Interviewer: How does a nanobody grip a site where greasy side chains sit among charged ones, spread over helices and loops? That is the problem posed by this helix-turn-helix type 11 domain-containing protein from Denitrovibrio acetiphilus.

The target sequence is MEKAERNIIVNEYYEPSKPDFMDKKRLAEELCVSTQTIDNFVKSMKFKEEVHYIREKRILRFYYPQIRKDFAPKLASL

The starting nanobody is QVQLQESGGGLVQAGGSLRLSCAASGNIESIISTGWYRQAPGKEREFVAGIFREYTSYADSVKGRFTISRDNAKNTVYLQMNSLKPEDTAVYYCAAFDFYNSRHYWGQGTQVTVSS

Designer: It has to cover the nonpolar patches while leaving polar groups with partners, whether protein or water. Every structure and outcome here is computed, not measured. Numbering runs sequentially along each chain, without an antibody scheme. Each mutant carries one nanobody edit and is compared with the reference, the best design so far.

Interviewer: What's the verdict on His104→Lys, in CDR3?

Designer: Neutral, with predicted binding about unchanged. The histidine lies against the target's Glu30 and hydrogen-bonds to the backbone there and at Glu29. Lysine might seem suited to those acidic neighbours, but the mutant has no reliable pose, so the contacts can't explain the tie. Histidine stays.

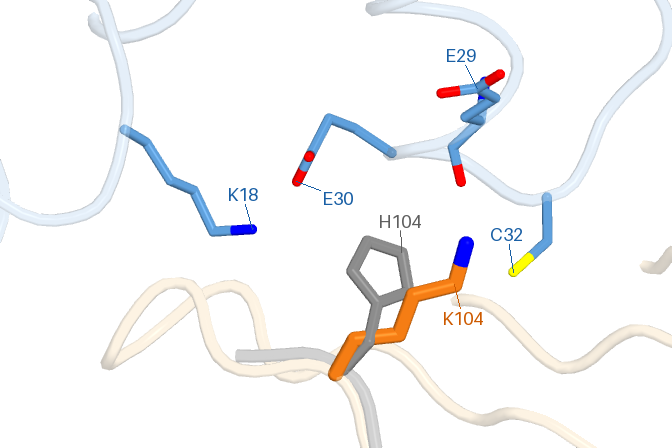
His104→Lys overlaid on the reference pose near target Glu29 and Glu30, with the old side chain gray, the new one orange and target residues blue. These views use one predicted model apiece and draw its polar contacts as dashes; only those that persist from model to model count as bonds in the text.

Interviewer: In which direction does Phe52→Gly push binding?

Designer: Downward, in the prediction. This CDR2 ring rests on a hydrophobic patch formed by the target's Leu31, Val33, Phe41 and Phe71. Glycine has no side chain to cover it and may loosen the loop, which could be why no convincing pose emerges.

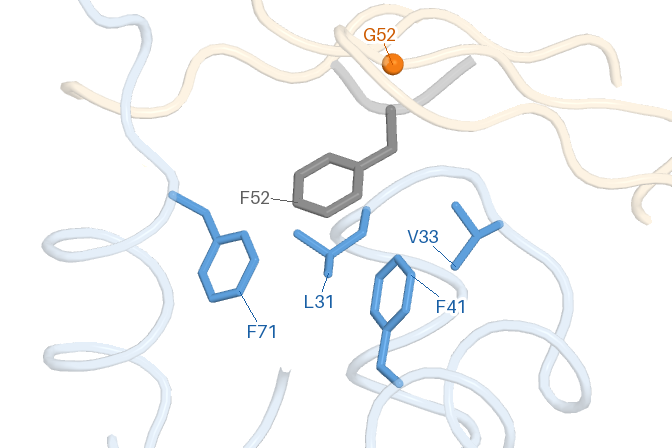
Phe52→Gly overlaid on the reference pose, with target Leu31, Val33, Phe41 and Phe71.

Interviewer: Can Ser33→Val, in CDR1, be regarded as beneficial?

Designer: No, it is predicted to be detrimental. The serine sits against the target's Leu31 and Cys32 and hydrogen-bonds to the Leu31 backbone. Valine lacks the hydroxyl and adds a branch. Its pose is uncertain, but either change could spoil a close polar fit.

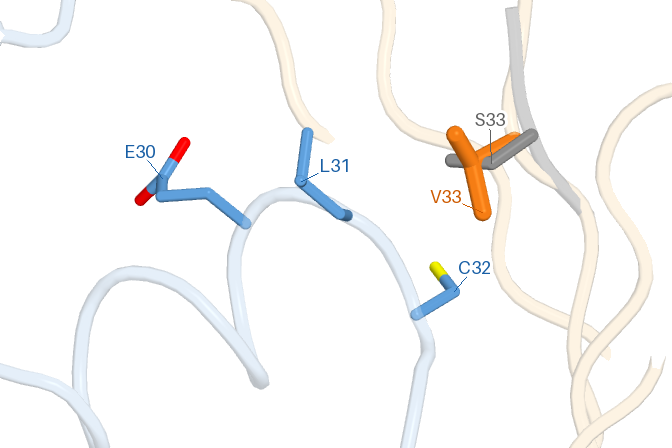
Ser33→Val overlaid on the reference pose, beside target Leu31 and Cys32.

Interviewer: Summarise the binding consequence of Gly50→Tyr.

Designer: Reduced binding is expected. This CDR2 glycine only grazes the target's Cys32, and the tyrosine mutant can't be placed reliably. Sparse contact needn't mean spare room: the target may approach so closely that a ring won't fit.

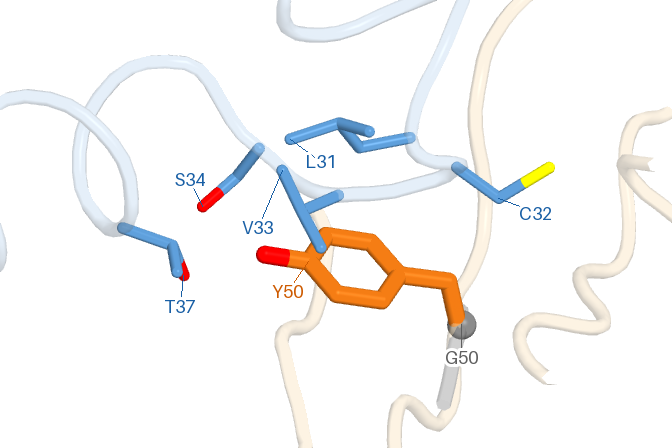
Gly50→Tyr overlaid on the reference pose, near target Cys32, Val33 and Ser34.

Interviewer: Does Ser33→Arg improve binding?

Designer: No, it makes predicted binding worse, and the pose is doubtful. Arginine can donate hydrogen bonds, but its length hardly suits serine's short reach to the target's Leu31 backbone. Taken with valine, this suggests that the position favours a small polar residue.

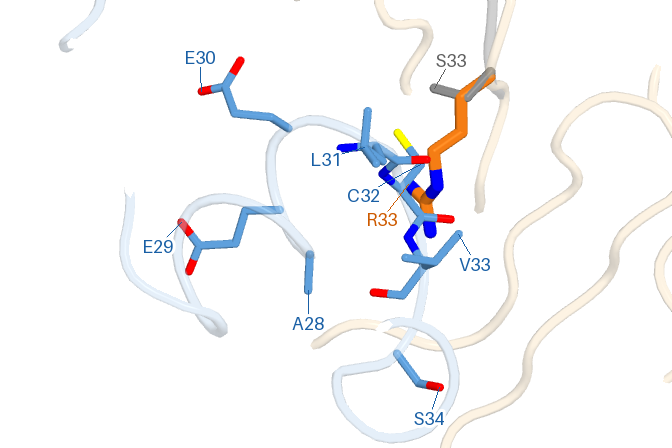
Ser33→Arg overlaid on the reference pose, near target Glu30, Leu31 and Cys32.

Interviewer: Which direction does binding move with Phe99→Ala, in CDR3?

Designer: Upward, by the prediction, and this mutant becomes the reference. The ring lies against the target's Arg68, Ala72 and Pro73. Alanine keeps the Ala72 contact, and its backbone hydrogen-bonds to Arg68, as does that of the nanobody's Tyr100.

The nanobody's Phe97 also reaches target Leu31, and its Ser102 gains a hydrogen bond to target Tyr64. In exchange, Ser102 lies less closely against target Lys18, and the nanobody's His104 loses its bond to target Glu29. Removing the ring seems to let the loop settle more favourably.

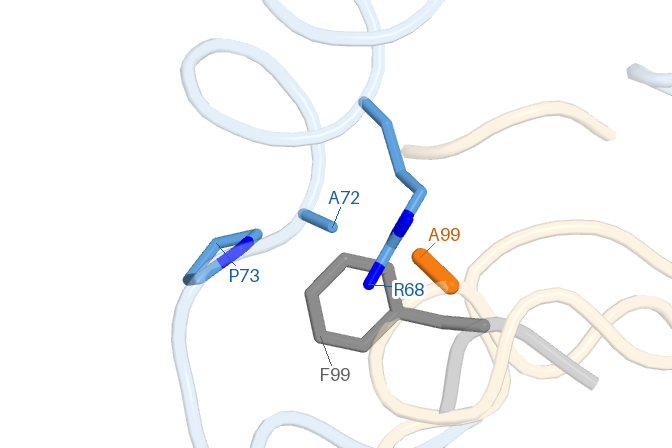
Phe99→Ala beside target Arg68, Ala72 and Pro73.

Interviewer: What's the verdict on Ser102→Tyr, further along that loop?

Designer: Unfavourable, with weaker computed binding. Serine hydrogen-bonds to the target's Tyr64, touches Arg68 and bonds to Lys18 through its own backbone. Tyrosine keeps the backbone bond and lies against all these residues, but hydrogen-bonds to Arg68 instead of Tyr64. Meanwhile the nanobody's Tyr100 loses its backbone bond to Arg68, and its Arg103 leaves target Glu15. The ring apparently gains contact at its neighbours' expense.

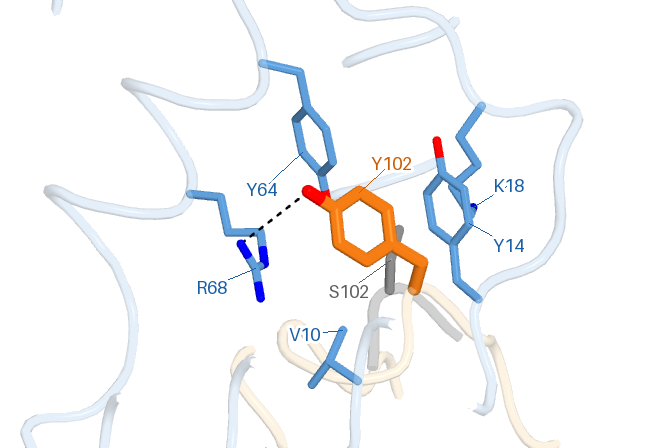
Ser102→Tyr with the reference overlaid on the new pose, among target Lys18, Tyr64 and Arg68.

Interviewer: In which direction does Ser102→Leu push binding?

Designer: Downward, according to the model, with no dependable pose. Leucine can't reproduce serine's bond to the target's Tyr64, and it brings nonpolar bulk between Lys18 and Arg68. Size is what it shares with tyrosine, so crowding is a plausible cause.

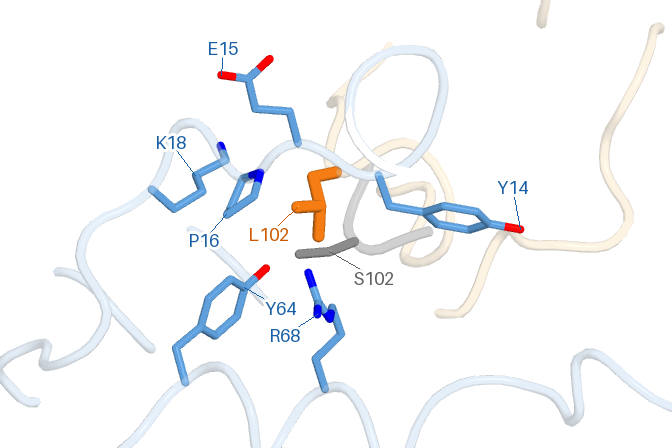
Ser102→Leu near target Lys18, Tyr64 and Arg68.

Interviewer: Can Phe52→Ile be regarded as beneficial?

Designer: Yes, it is predicted to be beneficial, and it joins Ala99 in the reference. Isoleucine still covers the target's Leu31, Val33 and Phe71, though it gives up Phe41. The nanobody's Arg53 gains a hydrogen bond to the backbone of target Asp70, while its Ser57 trades a hydrogen bond to target Ser34 for close contact. Given the glycine result, I infer that this patch needs hydrophobic cover, and that a compact branched chain fits better than the ring.

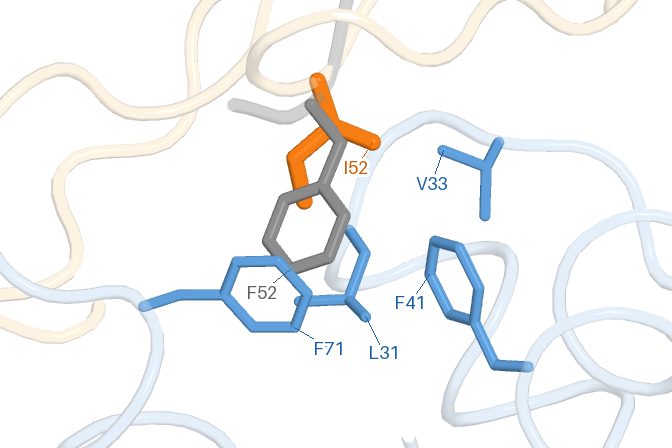
Phe52→Ile at target Leu31, Val33, Phe41 and Phe71.

Interviewer: Summarise the binding consequence of Ile32→Leu, in CDR1.

Designer: Enhanced binding is predicted, so the reference takes on Leu32 too. Isoleucine touches the target's Phe71 and Pro73, whereas leucine keeps only Phe71. The nanobody's Ile52 also shifts from target Phe71 to Phe41. Moving the branch outward may let these two residues share the hydrophobic surface better, although the contacts alone show no obvious gain.

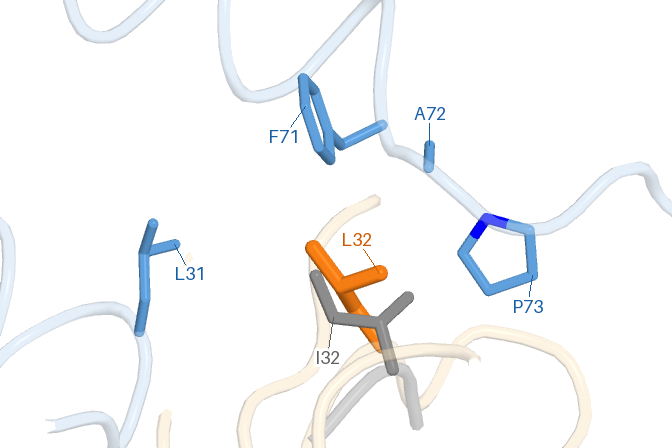
Ile32→Leu beside target Phe71 and Pro73.

Interviewer: Does Tyr100→Ile, in CDR3, improve binding?

Designer: No, it's roughly neutral in the prediction. In the current reference, tyrosine lies along the target's Ala72 and Leu75 and hydrogen-bonds to the Pro73 backbone. Isoleucine loses all that, but its own backbone bonds to target Arg68, which may compensate. Tyrosine stays.

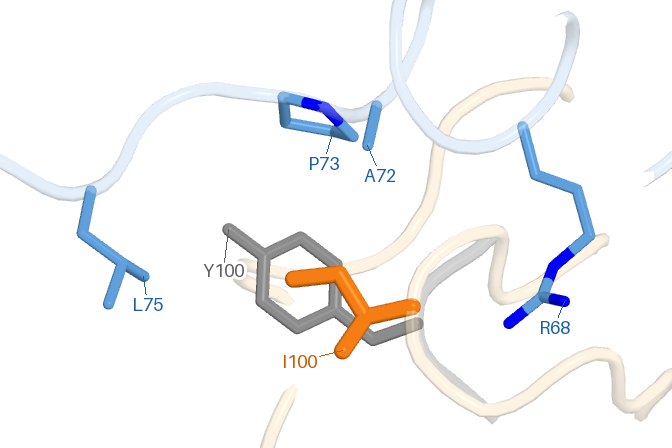
Tyr100→Ile near target Arg68, Ala72, Pro73 and Leu75.

Interviewer: Which direction does binding move with Tyr100→Arg?

Designer: Nowhere much; the prediction stays flat, and the reference stands. Arginine makes the same exchange, dropping the tyrosine's contacts for a backbone bond to the target's Arg68. When a charged chain and a greasy one fare alike, the main chain may be doing the work.

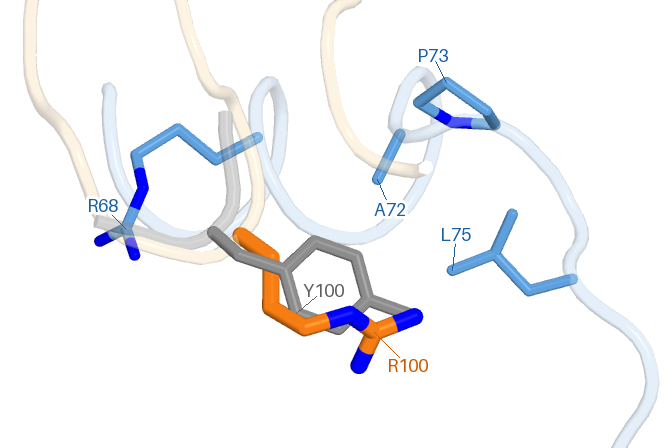
Tyr100→Arg near target Arg68, Ala72, Pro73 and Leu75.

Interviewer: What's the verdict on Leu32→Glu?

Designer: Strongly unfavourable, with far weaker predicted binding and no trustworthy pose. Leucine leans on the target's Phe71. A carboxylate there would have to shed water against a nonpolar ring, probably with nothing to repay the cost.

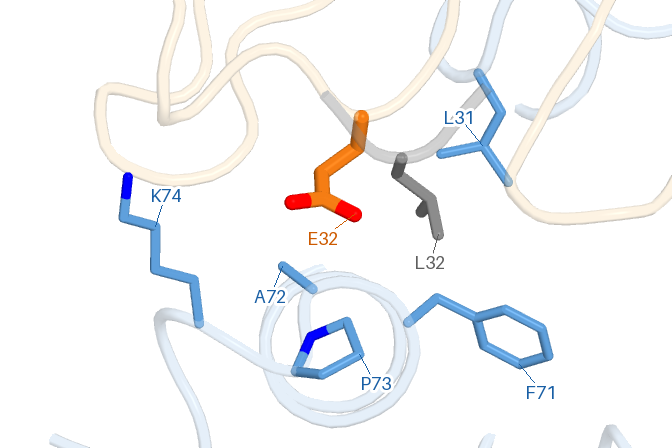
Leu32→Glu near target Leu31, Phe71 and Pro73.

Interviewer: In which direction does Ser102→Gly push binding?

Designer: Nowhere; computed binding stays about put, and serine is retained. Glycine keeps the backbone bond to the target's Lys18 but loses the Tyr64 hydrogen bond and the contacts with Tyr64 and Arg68. The hydroxyl therefore looks dispensable, and the tyrosine and leucine results are better explained by bulk.

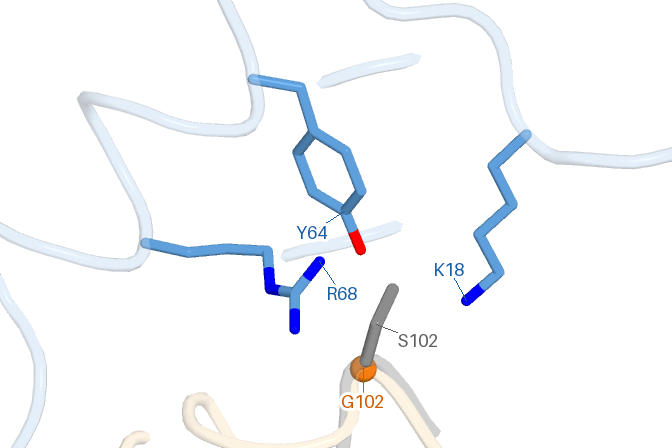
Ser102→Gly among target Lys18, Tyr64 and Arg68.

Interviewer: Can Gly35→Thr, in CDR1, be regarded as beneficial?

Designer: No, it is predicted to be severely detrimental. The glycine just brushes the target's Cys32, and with threonine the complex has no credible pose. A branched side chain may block the target's approach or disturb the nanobody's own fold; the contacts can't distinguish these.

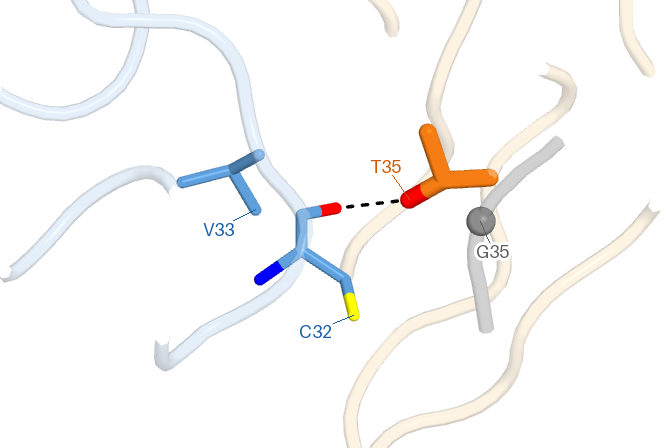
Gly35→Thr beside target Cys32 and Val33.

Interviewer: Summarise the binding consequence of Tyr100→Gly.

Designer: Reduced binding, the model says. Glycine gives up the target's Ala72, Pro73 and Leu75 and only skims Arg68, without the backbone bond that isoleucine and arginine make. Perhaps a side chain helps hold the loop in a shape that allows one set of contacts or the other.

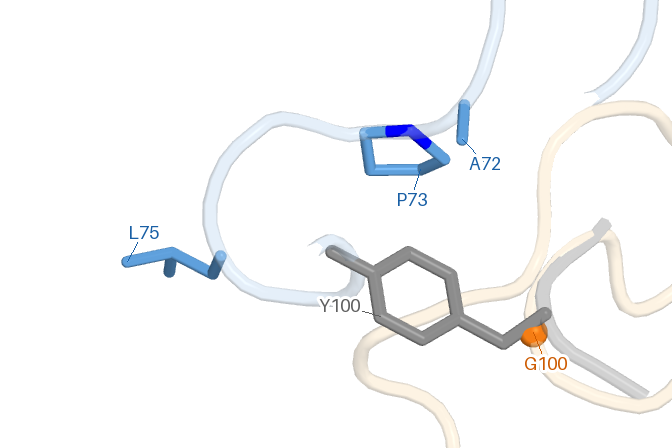
Tyr100→Gly near target Ala72, Pro73 and Leu75.

Interviewer: Does Glu29→Ser, in the nanobody's CDR1, improve binding?

Designer: No, it's expected to be roughly neutral, so glutamate stays. Both side chains make only glancing contact with the target's Pro73 and Leu75. This looks like the rim of the interface, where the charge matters little.

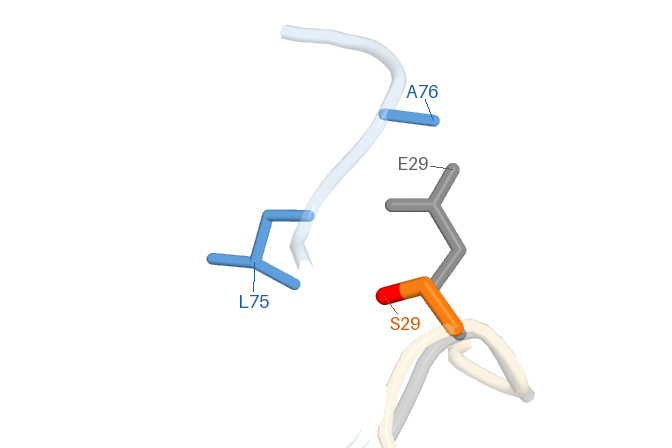
Glu29→Ser near target Leu75 and Ala76.

Interviewer: Which direction does binding move with Tyr55→Glu, in CDR2?

Designer: Nowhere; predicted binding is about level, and the edit isn't carried forward. Tyrosine rests against the target's Phe41 and Lys46. Glutamate still touches Phe41 and forms a salt bridge with Lys46. The new pairing probably just offsets the lost ring and the cost of partly removing water from the charges.

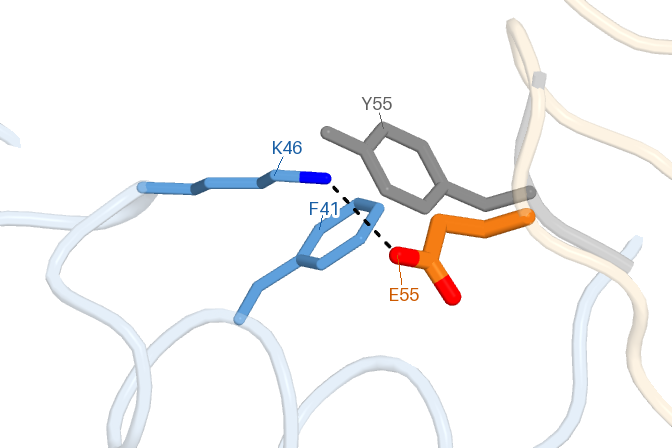
Tyr55→Glu beside target Phe41 and Lys46.

Interviewer: What's the verdict on the nanobody's Glu29→Trp?

Designer: Unfavourable, with weaker binding predicted. Tryptophan makes real contact with the target's Leu75, which glutamate only approaches, but the nanobody's Tyr100 loses its own hold on Leu75. The two rings seem to compete for one surface, a problem that the small serine avoids.

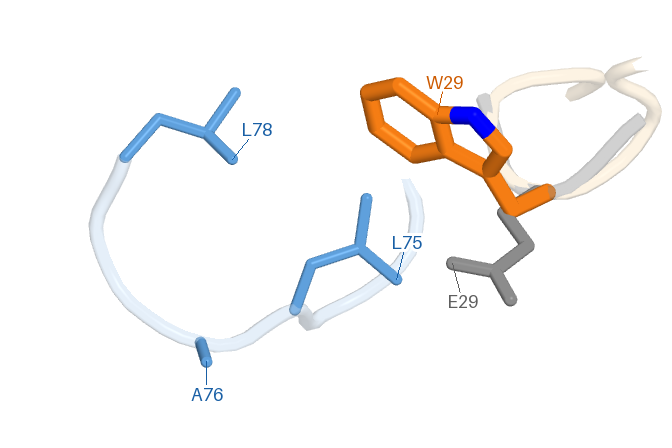
Glu29→Trp near target Leu75, Ala76 and Leu78.

Interviewer: Which design comes out best overall?

Designer: The one carrying Ile32→Leu/Phe52→Ile/Phe99→Ala. Its predicted binding is far better than the starting nanobody's, and its interface is modelled with confidence.

Its sequence is QVQLQESGGGLVQAGGSLRLSCAASGNIESILSTGWYRQAPGKEREFVAGIIREYTSYADSVKGRFTISRDNAKNTVYLQMNSLKPEDTAVYYCAAFDAYNSRHYWGQGTQVTVSS

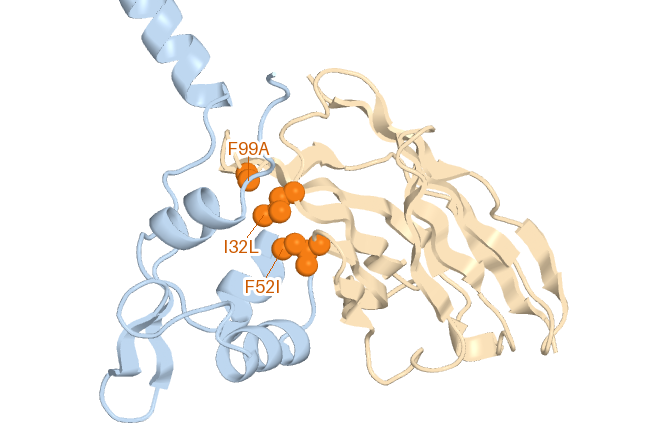
The final complex, with the target pale blue, the nanobody pale orange and the side chains changed by Ile32→Leu/Phe52→Ile/Phe99→Ala as orange spheres.

Interviewer: So what does this target want from a binder?

Designer: The predictions favour well-fitted hydrophobic cover: the nanobody's Ile52 over target Leu31, Val33 and Phe41, and its Leu32 against target Phe71. The nanobody's framework Phe47 and its Ser57 meet the stretch around target Val33 and Ser34, and its Phe97 meets target Glu30, Leu31 and Tyr64, though none of those positions is varied here.

Around that core, they favour small nanobody residues: Ser33 bonding to the target's Leu31 backbone, Gly35 and Gly50 beside target Cys32, and Ala99 and serine or glycine at 102, whose backbones bond to target Arg68 and Lys18 respectively. Nanobody position 100 accepts varied side chains, and 55 takes tyrosine or glutamate.

In the nanobody, the predictions argue against a negative charge at 32, glycine at 52 or 100, and added bulk at 29, 33, 35, 50 or 102. They favour a new contact only when it leaves the surrounding fit at least as good as before.